The target is an RNase H type-1 domain-containing protein from Trifolium, possibly a single domain of it. Its site is a largely helical surface where aromatic and aliphatic side chains lie among polar and charged ones.

Target sequence: MRDMTVVGQHARILSYINWKPPKENFVKLNTDGACKEGRRAGYGGVIRGNQGEWLGGFFKGVGYCNAFVAELWGVLEGLSLVRRLGFDRVELSVDSKAVVQVISTEKTQGAEGFAIVNKIHRLLKMDWNVIIVHEYREANKCADALTNIGCNLEREVIYYEDCPEEIRNILVADEMGITTPRLIVA

Starting minibinder, 66 residues: QDPDDLVEIGKVYLFDEEDGKWYDMTAFRGYDDDGNERVLAVTDEDDPDGKLFFFPNEAALRAAAQ

A model of the two together, with the target as the first chain:
């Protein structure tokens, strides 16, 4: 166990970040979106059970768009997939506070806001229990890896029923609780 | 254009009257379900505050960003 020490002059705290499983009877949907240099973007996501097991995953290349936009598409696709698979207790985890804010502040924005956000809100309002959380990217490594694969493709979404080999080491590290140090503003 | 698309329209520096602070933000143009322009400005992913500002159009954003 590592000591937690406050470092830095601007209220930064050294933290050790790891992937956290969802509550009992919930699945965890981790999503991510990214844009590489020159505007190649993609998104990806993974669905895992309460024991960290792979329940499904996806990625897509989206060509030319901003990372924030790619993250919104990843949320929409991920929620759609989880719903299609029949899960009705979902912890949606993303590593962008701005995305969390946009999709969580839906009561004043849903009817009068952006079309993509309205689609996400309509999914969230269906008969199921979705909890939205922010997590740091160090706790979102499977989704990040799938997203990076998506940035290299420019076509249809790809779904994985079984964990692909190139992701398996990350999945196992998450299940083992392996941490990554991060300076967090307090 | 696809009404679900958000297009980055630039970086802006915006004042939040509620906390008295200036924020570096990224601005996006998109559309509502009826095809009307909407503009969103958001703070960077790592910003601890996670600020959002909505504008009816780009002109309103530019006026506020002075």
């Amino acid at each position: 166990m590592r000591d937690m020490t406050v470092v830095g002059q601007h209220a930064r705290i050294l933290s050790y970040i790891n992937w956290k499983p969802p509550k009992e009877n919930f699945v965890k949907l981790n999503t991510d979106g990214a844009c590489k240099e020159g505007r190649r973007a993609g998104y990806g996501g993974v669905i895992r059970g309460n024991q960290g097991e792979w329940l499904g995953g996806f990625f897509k290349g989206v060509g030319y768009c901003n990372a924030f936009v790619a993250e919104l598409w990843g949320v929409l696709e991920g929620l759609s997939l989880v719903r299609r698979l029949g899960f009705d207790r979902v912890e949606l985890s993303v590593d962008s506070k701005a995305v969390v804010q946009v999709i969580s502040t839906e009561k004043t924005q849903g009817a009068e806001g952006f079309a993509i956000v309205n689609k996400i809100h309509r999914l969230l309002k269906m008969d199921w229990n979705v909890i939205i959380v922010h997590e740091y990217r160090e706790a979102n490594k499977c989704a990040d890896a799938l997203t990076n694969i998506g940035c290299n493709l420019e076509r249809e979404v790809i779904y994985y029923e079984d964990c692909p080999e190139e992701i398996r080491n990350i999945l196992v590290a998450d299940e083992m609780g392996i941490t990554t140090p991060r300076l967090i503003v307090a | 254009q696809d009404p679900d698309d958000l297009v980055e329209i630039g970086k802006v520096y915006l004042f939040d009257e509620e906390d008295g602070k200036w924020y570096d933000m990224t601005a996006f143009r998109g559309y509502d379900d009826d095809g009307n322009e909407r503009v969103l400005a958001v703070t960077d992913e790592d910003d601890p505050d996670g600020k959002l500002f909505f504008f009816p159009n780009e002109a309103a954003l530019r006026a506020a960003a002075q």

All structures and binding changes here are computed from predicted complexes, not measured.

At the start, binder L6, F28, L40 and F54 cover a hydrophobic patch made of target F68, V69 and F114. Binder D4 and D33 form salt bridges with target K119 and R122, respectively. Each variant makes one edit to the parent sequence, the best binder so far.

The Y13N variant probably binds about as strongly as the parent sequence. Neither side chain at this strand 1 position keeps a contact with the target, which may explain the indifference. Binder V42 leaves target A98 at no evident cost. Y13 stays.

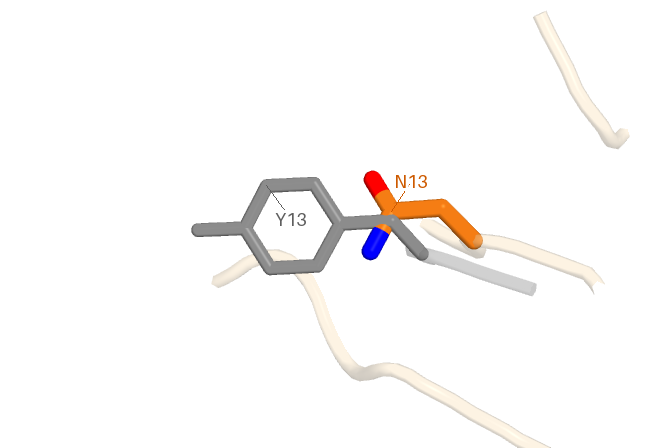
Y13N, with no target residue near enough to draw; close-ups show the old side chain in gray, the new in orange and target residues in blue. The close-ups each come from a single predicted structure, whose polar contacts are dashed; the text goes by what most predictions agree on, which may be fewer bonds.

R38K is predicted to make the binder bind the target better. On strand 3, the arginine rests against target F114 alone. The lysine keeps that contact, adds target E112 and G113, and hydrogen-bonds to the E112 backbone. The charge is unchanged, so the gain likely comes from how the smaller amine fits this loop. K38 enters the parent sequence.

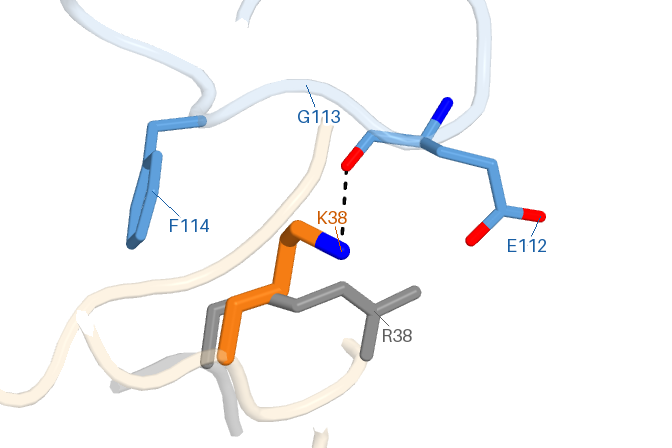
R38K beside target E112, G113 and F114.

The model suggests that E8N leaves affinity far lower than before. E8, on strand 1, hydrogen-bonds to target N66. The shorter, neutral asparagine may be unable to replace it, but the variant cannot be placed reliably on the target, so its contacts are unknown. E8 stays.

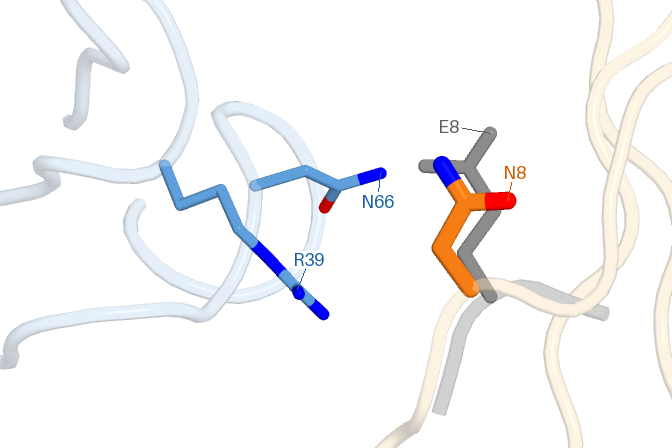
E8N with target R39 and N66.

Under D4E, predicted affinity goes down. Both acids at this loop position lie against target W73 and K119 and form a salt bridge with the lysine. The contacts do not explain the loss, though the extra methylene may fit less comfortably. The edit is dropped.

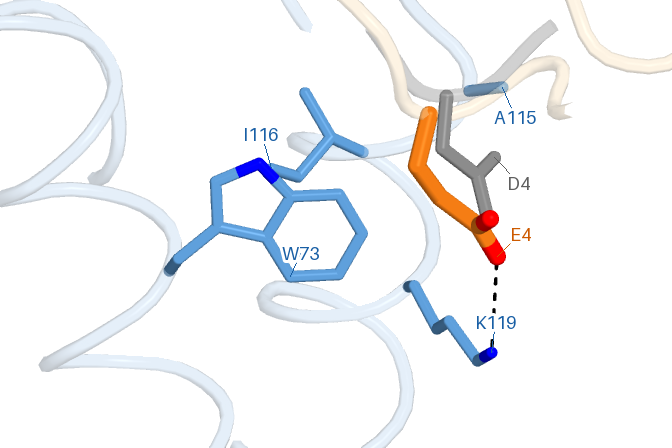
D4E with target W73, A115, I116 and K119.

Once G50P is in the sequence, affinity is expected to be higher. The loop glycine only grazes target Q101, whereas proline sits against target K97 and A98. Its ring adds nonpolar surface and may stiffen the loop, apparently outweighing a lost contact between binder V42 and target F68. P50 is carried forward.

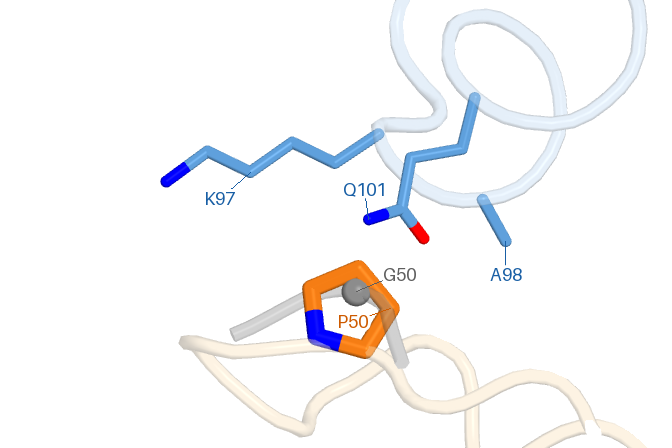
G50P beside target K97, A98 and Q101.

The F53D variant is predicted to bind much less strongly. Neither residue at this strand 4 position has a lasting target contact, yet binder K38 loses target G113 and binder P50 loses target A98. Aspartate suits strands poorly and may disturb the fold that positions those residues. F53 stays.

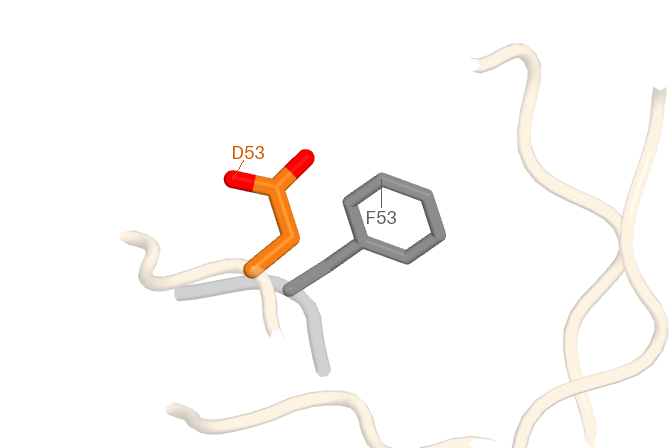
F53D, with no target residue near enough to draw.

In the model, D2Y makes the binder bind the target far worse. The loop aspartate only brushes target W73, while tyrosine lies against both W73 and target V62. The added contacts do not account for the drop, and more touching surface is evidently no guarantee of improvement. D2 stays.

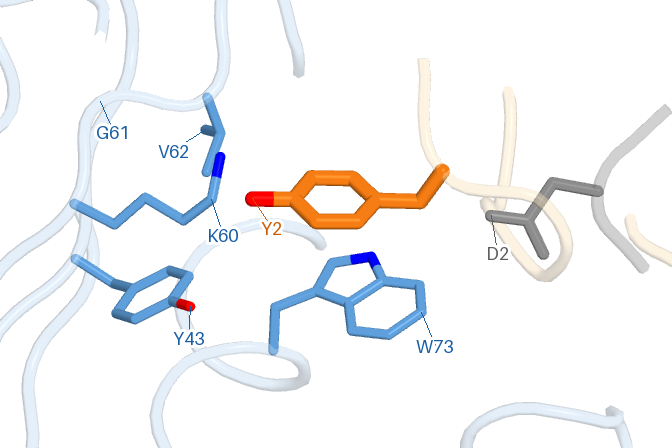
D2Y near target V62 and W73, with the old binder laid onto the new pose.

The model suggests that D5E leaves affinity higher than before. This loop residue gives up a marginal contact with target W73 and gains no steady partner. Elsewhere, binder D46 settles against target K97 and hydrogen-bonds to the backbone of K97 and A98, while binder L6 leaves target I116. The benefit seems indirect, perhaps a small shift in how the binder sits. E5 joins the parent sequence.

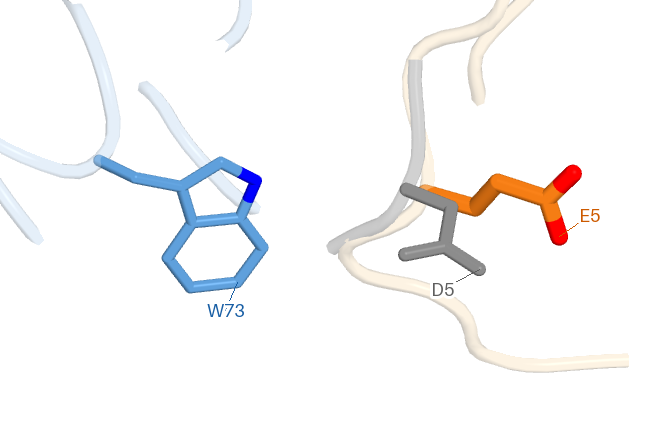
D5E with target W73.

Under F53T, computed affinity goes down. Threonine, like phenylalanine, holds no target contact here, but binder D46 loses its bonds to target K97 and A98. Threonine generally suits strands, so the two edits at this position together suggest that the large hydrophobic ring supports the binder's own structure. F53 is retained.

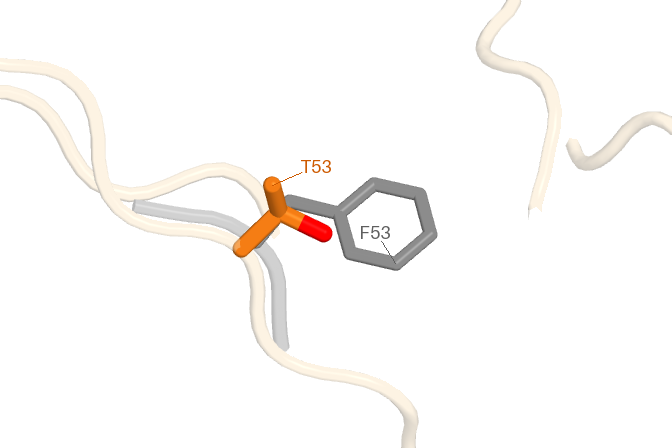
F53T, with no target residue within drawing range.

Once P48Y is in the sequence, affinity is expected to be about the same. The loop proline touches target H10, and its backbone hydrogen-bonds to target K97. Tyrosine keeps H10 and reaches target V185 but lacks that bond. Binder F54 gains target G110 and A111, while binder K38 and D46 lose their bonds to target E112 and K97. Gains and losses plausibly cancel, and P48 stays.

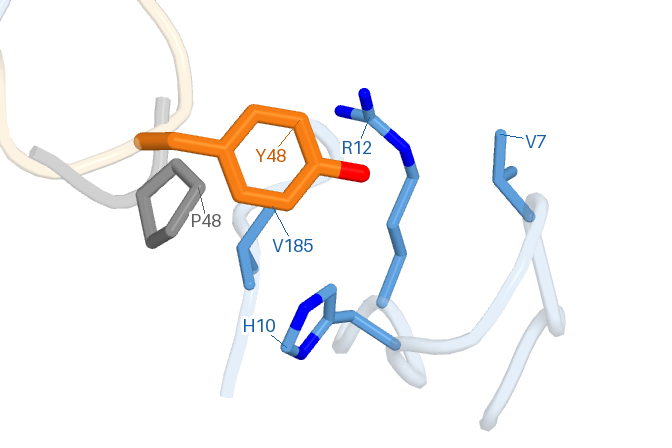
P48Y with target V7, H10, R12 and V185.

The K38R variant is predicted to bind much less strongly. Restoring arginine leaves only the contact with target F114, giving up G113, E112 and the backbone hydrogen bond. Binder D46 also loses its hold on target K97 and A98. The reversal supports the idea that this loop prefers lysine's shape, and K38 stays.

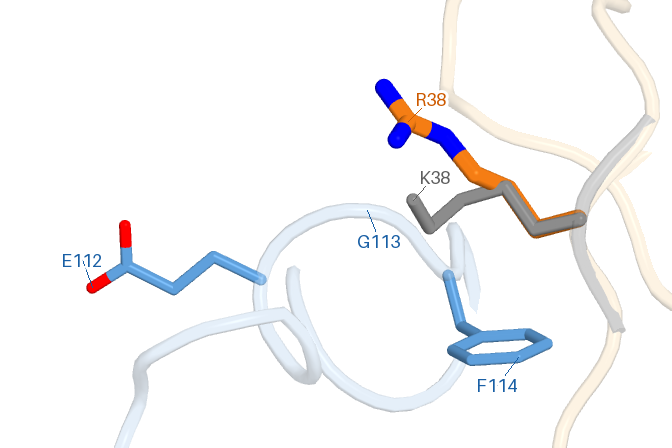
K38R beside target E112, G113 and F114.

L52Y is modelled to make the binder bind the target far worse. On strand 4, leucine nestles against target Q101 and V102. Tyrosine keeps both, adds target T105 and T108, and hydrogen-bonds to T105. However, binder K38 and D46 lose their bonds to the backbone of target E112 and K97, and binder E45 comes near the like-charged target D95. The larger ring may displace the binder at a cost that new packing cannot repay. L52 stays.

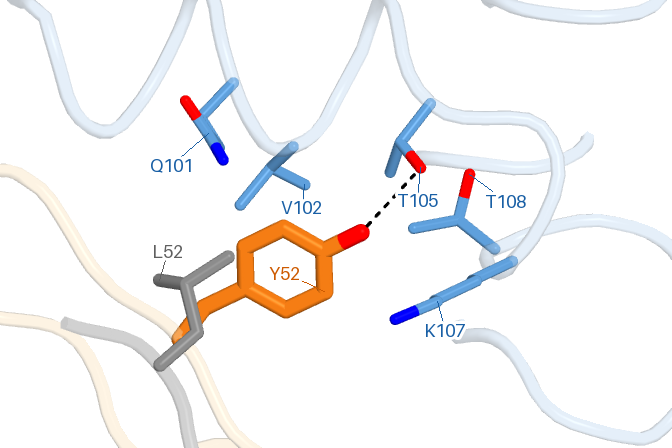
L52Y with target Q101, V102, T105, K107 and T108.

The model suggests that V39M leaves affinity about where it was. Both side chains at this strand 3 position only skim target F114, so the extra length seems to find nothing useful. Binder F54 loses target K107 with little apparent effect. The edit is not kept.

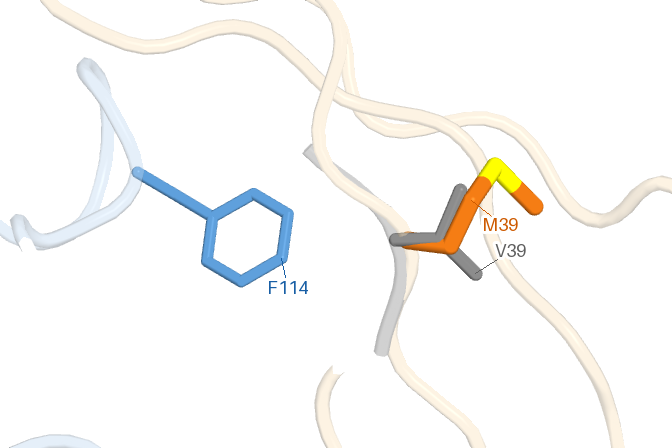
V39M with target F114.

Under D4F, predicted affinity falls sharply. Phenylalanine retains contact with target W73 and K119 and adds A115 and I116, but cannot form the salt bridge. Binder K38 and D46 also lose hydrogen bonds to the target backbone. Taken with D4E, this suggests that the position needs both a negative charge and a short side chain. D4 stays.

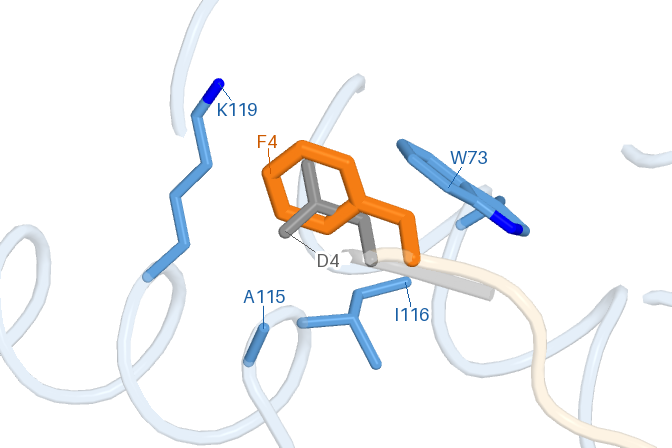
D4F with target W73, A115, I116 and K119.

Once L6W is in the sequence, affinity is expected to be far lower. The loop leucine fits against target V69 and F114. Tryptophan may be too bulky for that space, although the variant yields no trustworthy bound arrangement in which to check. L6 stays.

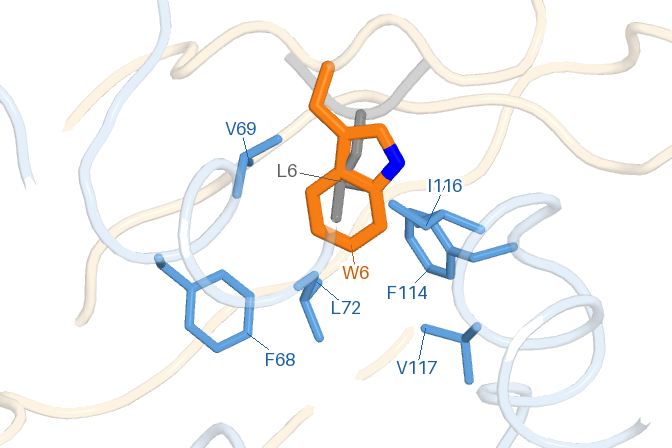
L6W with target F68, V69, L72, F114, I116 and V117.

The best design carries D5E, R38K and G50P. It is predicted to bind far better than the starting minibinder, and its interface is modelled with confidence.

Final sequence: QDPDELVEIGKVYLFDEEDGKWYDMTAFRGYDDDGNEKVLAVTDEDDPDPKLFFFPNEAALRAAAQ

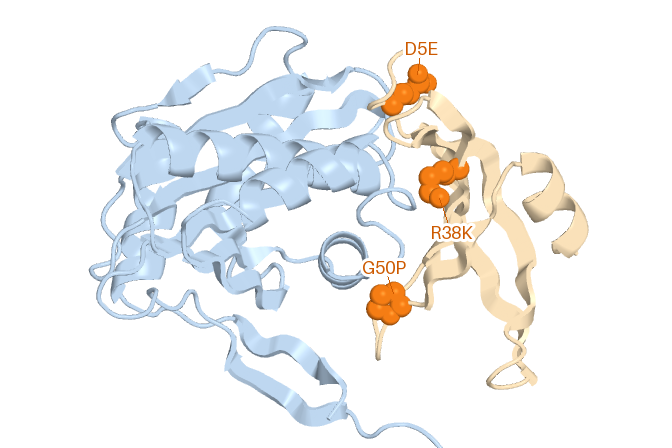
The final complex, with the target in pale blue, the binder in pale orange and side chains that differ from the start as orange spheres.

The predictions favor a binder that covers target F68, V69 and F114 with hydrophobic side chains, here L6, F28, L40 and F54, and sets L52 against target Q101 and V102. Around these, they favor polar groups of a particular reach: aspartate at binder position 4 for target K119, glutamate at 8 for target N66, and lysine at 38 for the target E112 backbone. Binder Y31 bonds backbone to backbone with target A115, and binder D33 engages target N118 and R122, though no variant tests either.

The binder loop from 46 to 50 carries another part of the interface. P50 rests on target K97 and A98, D46 bonds to their backbone, and binder D47 and D49 pair with target R12 and K97, respectively. Glutamate at binder position 5 and phenylalanine at 53 appear to help indirectly. The predictions disfavor large aromatics at binder positions 2, 4, 6 and 52, a longer acid at 4, asparagine at 8, arginine at 38 and small polar residues at 53.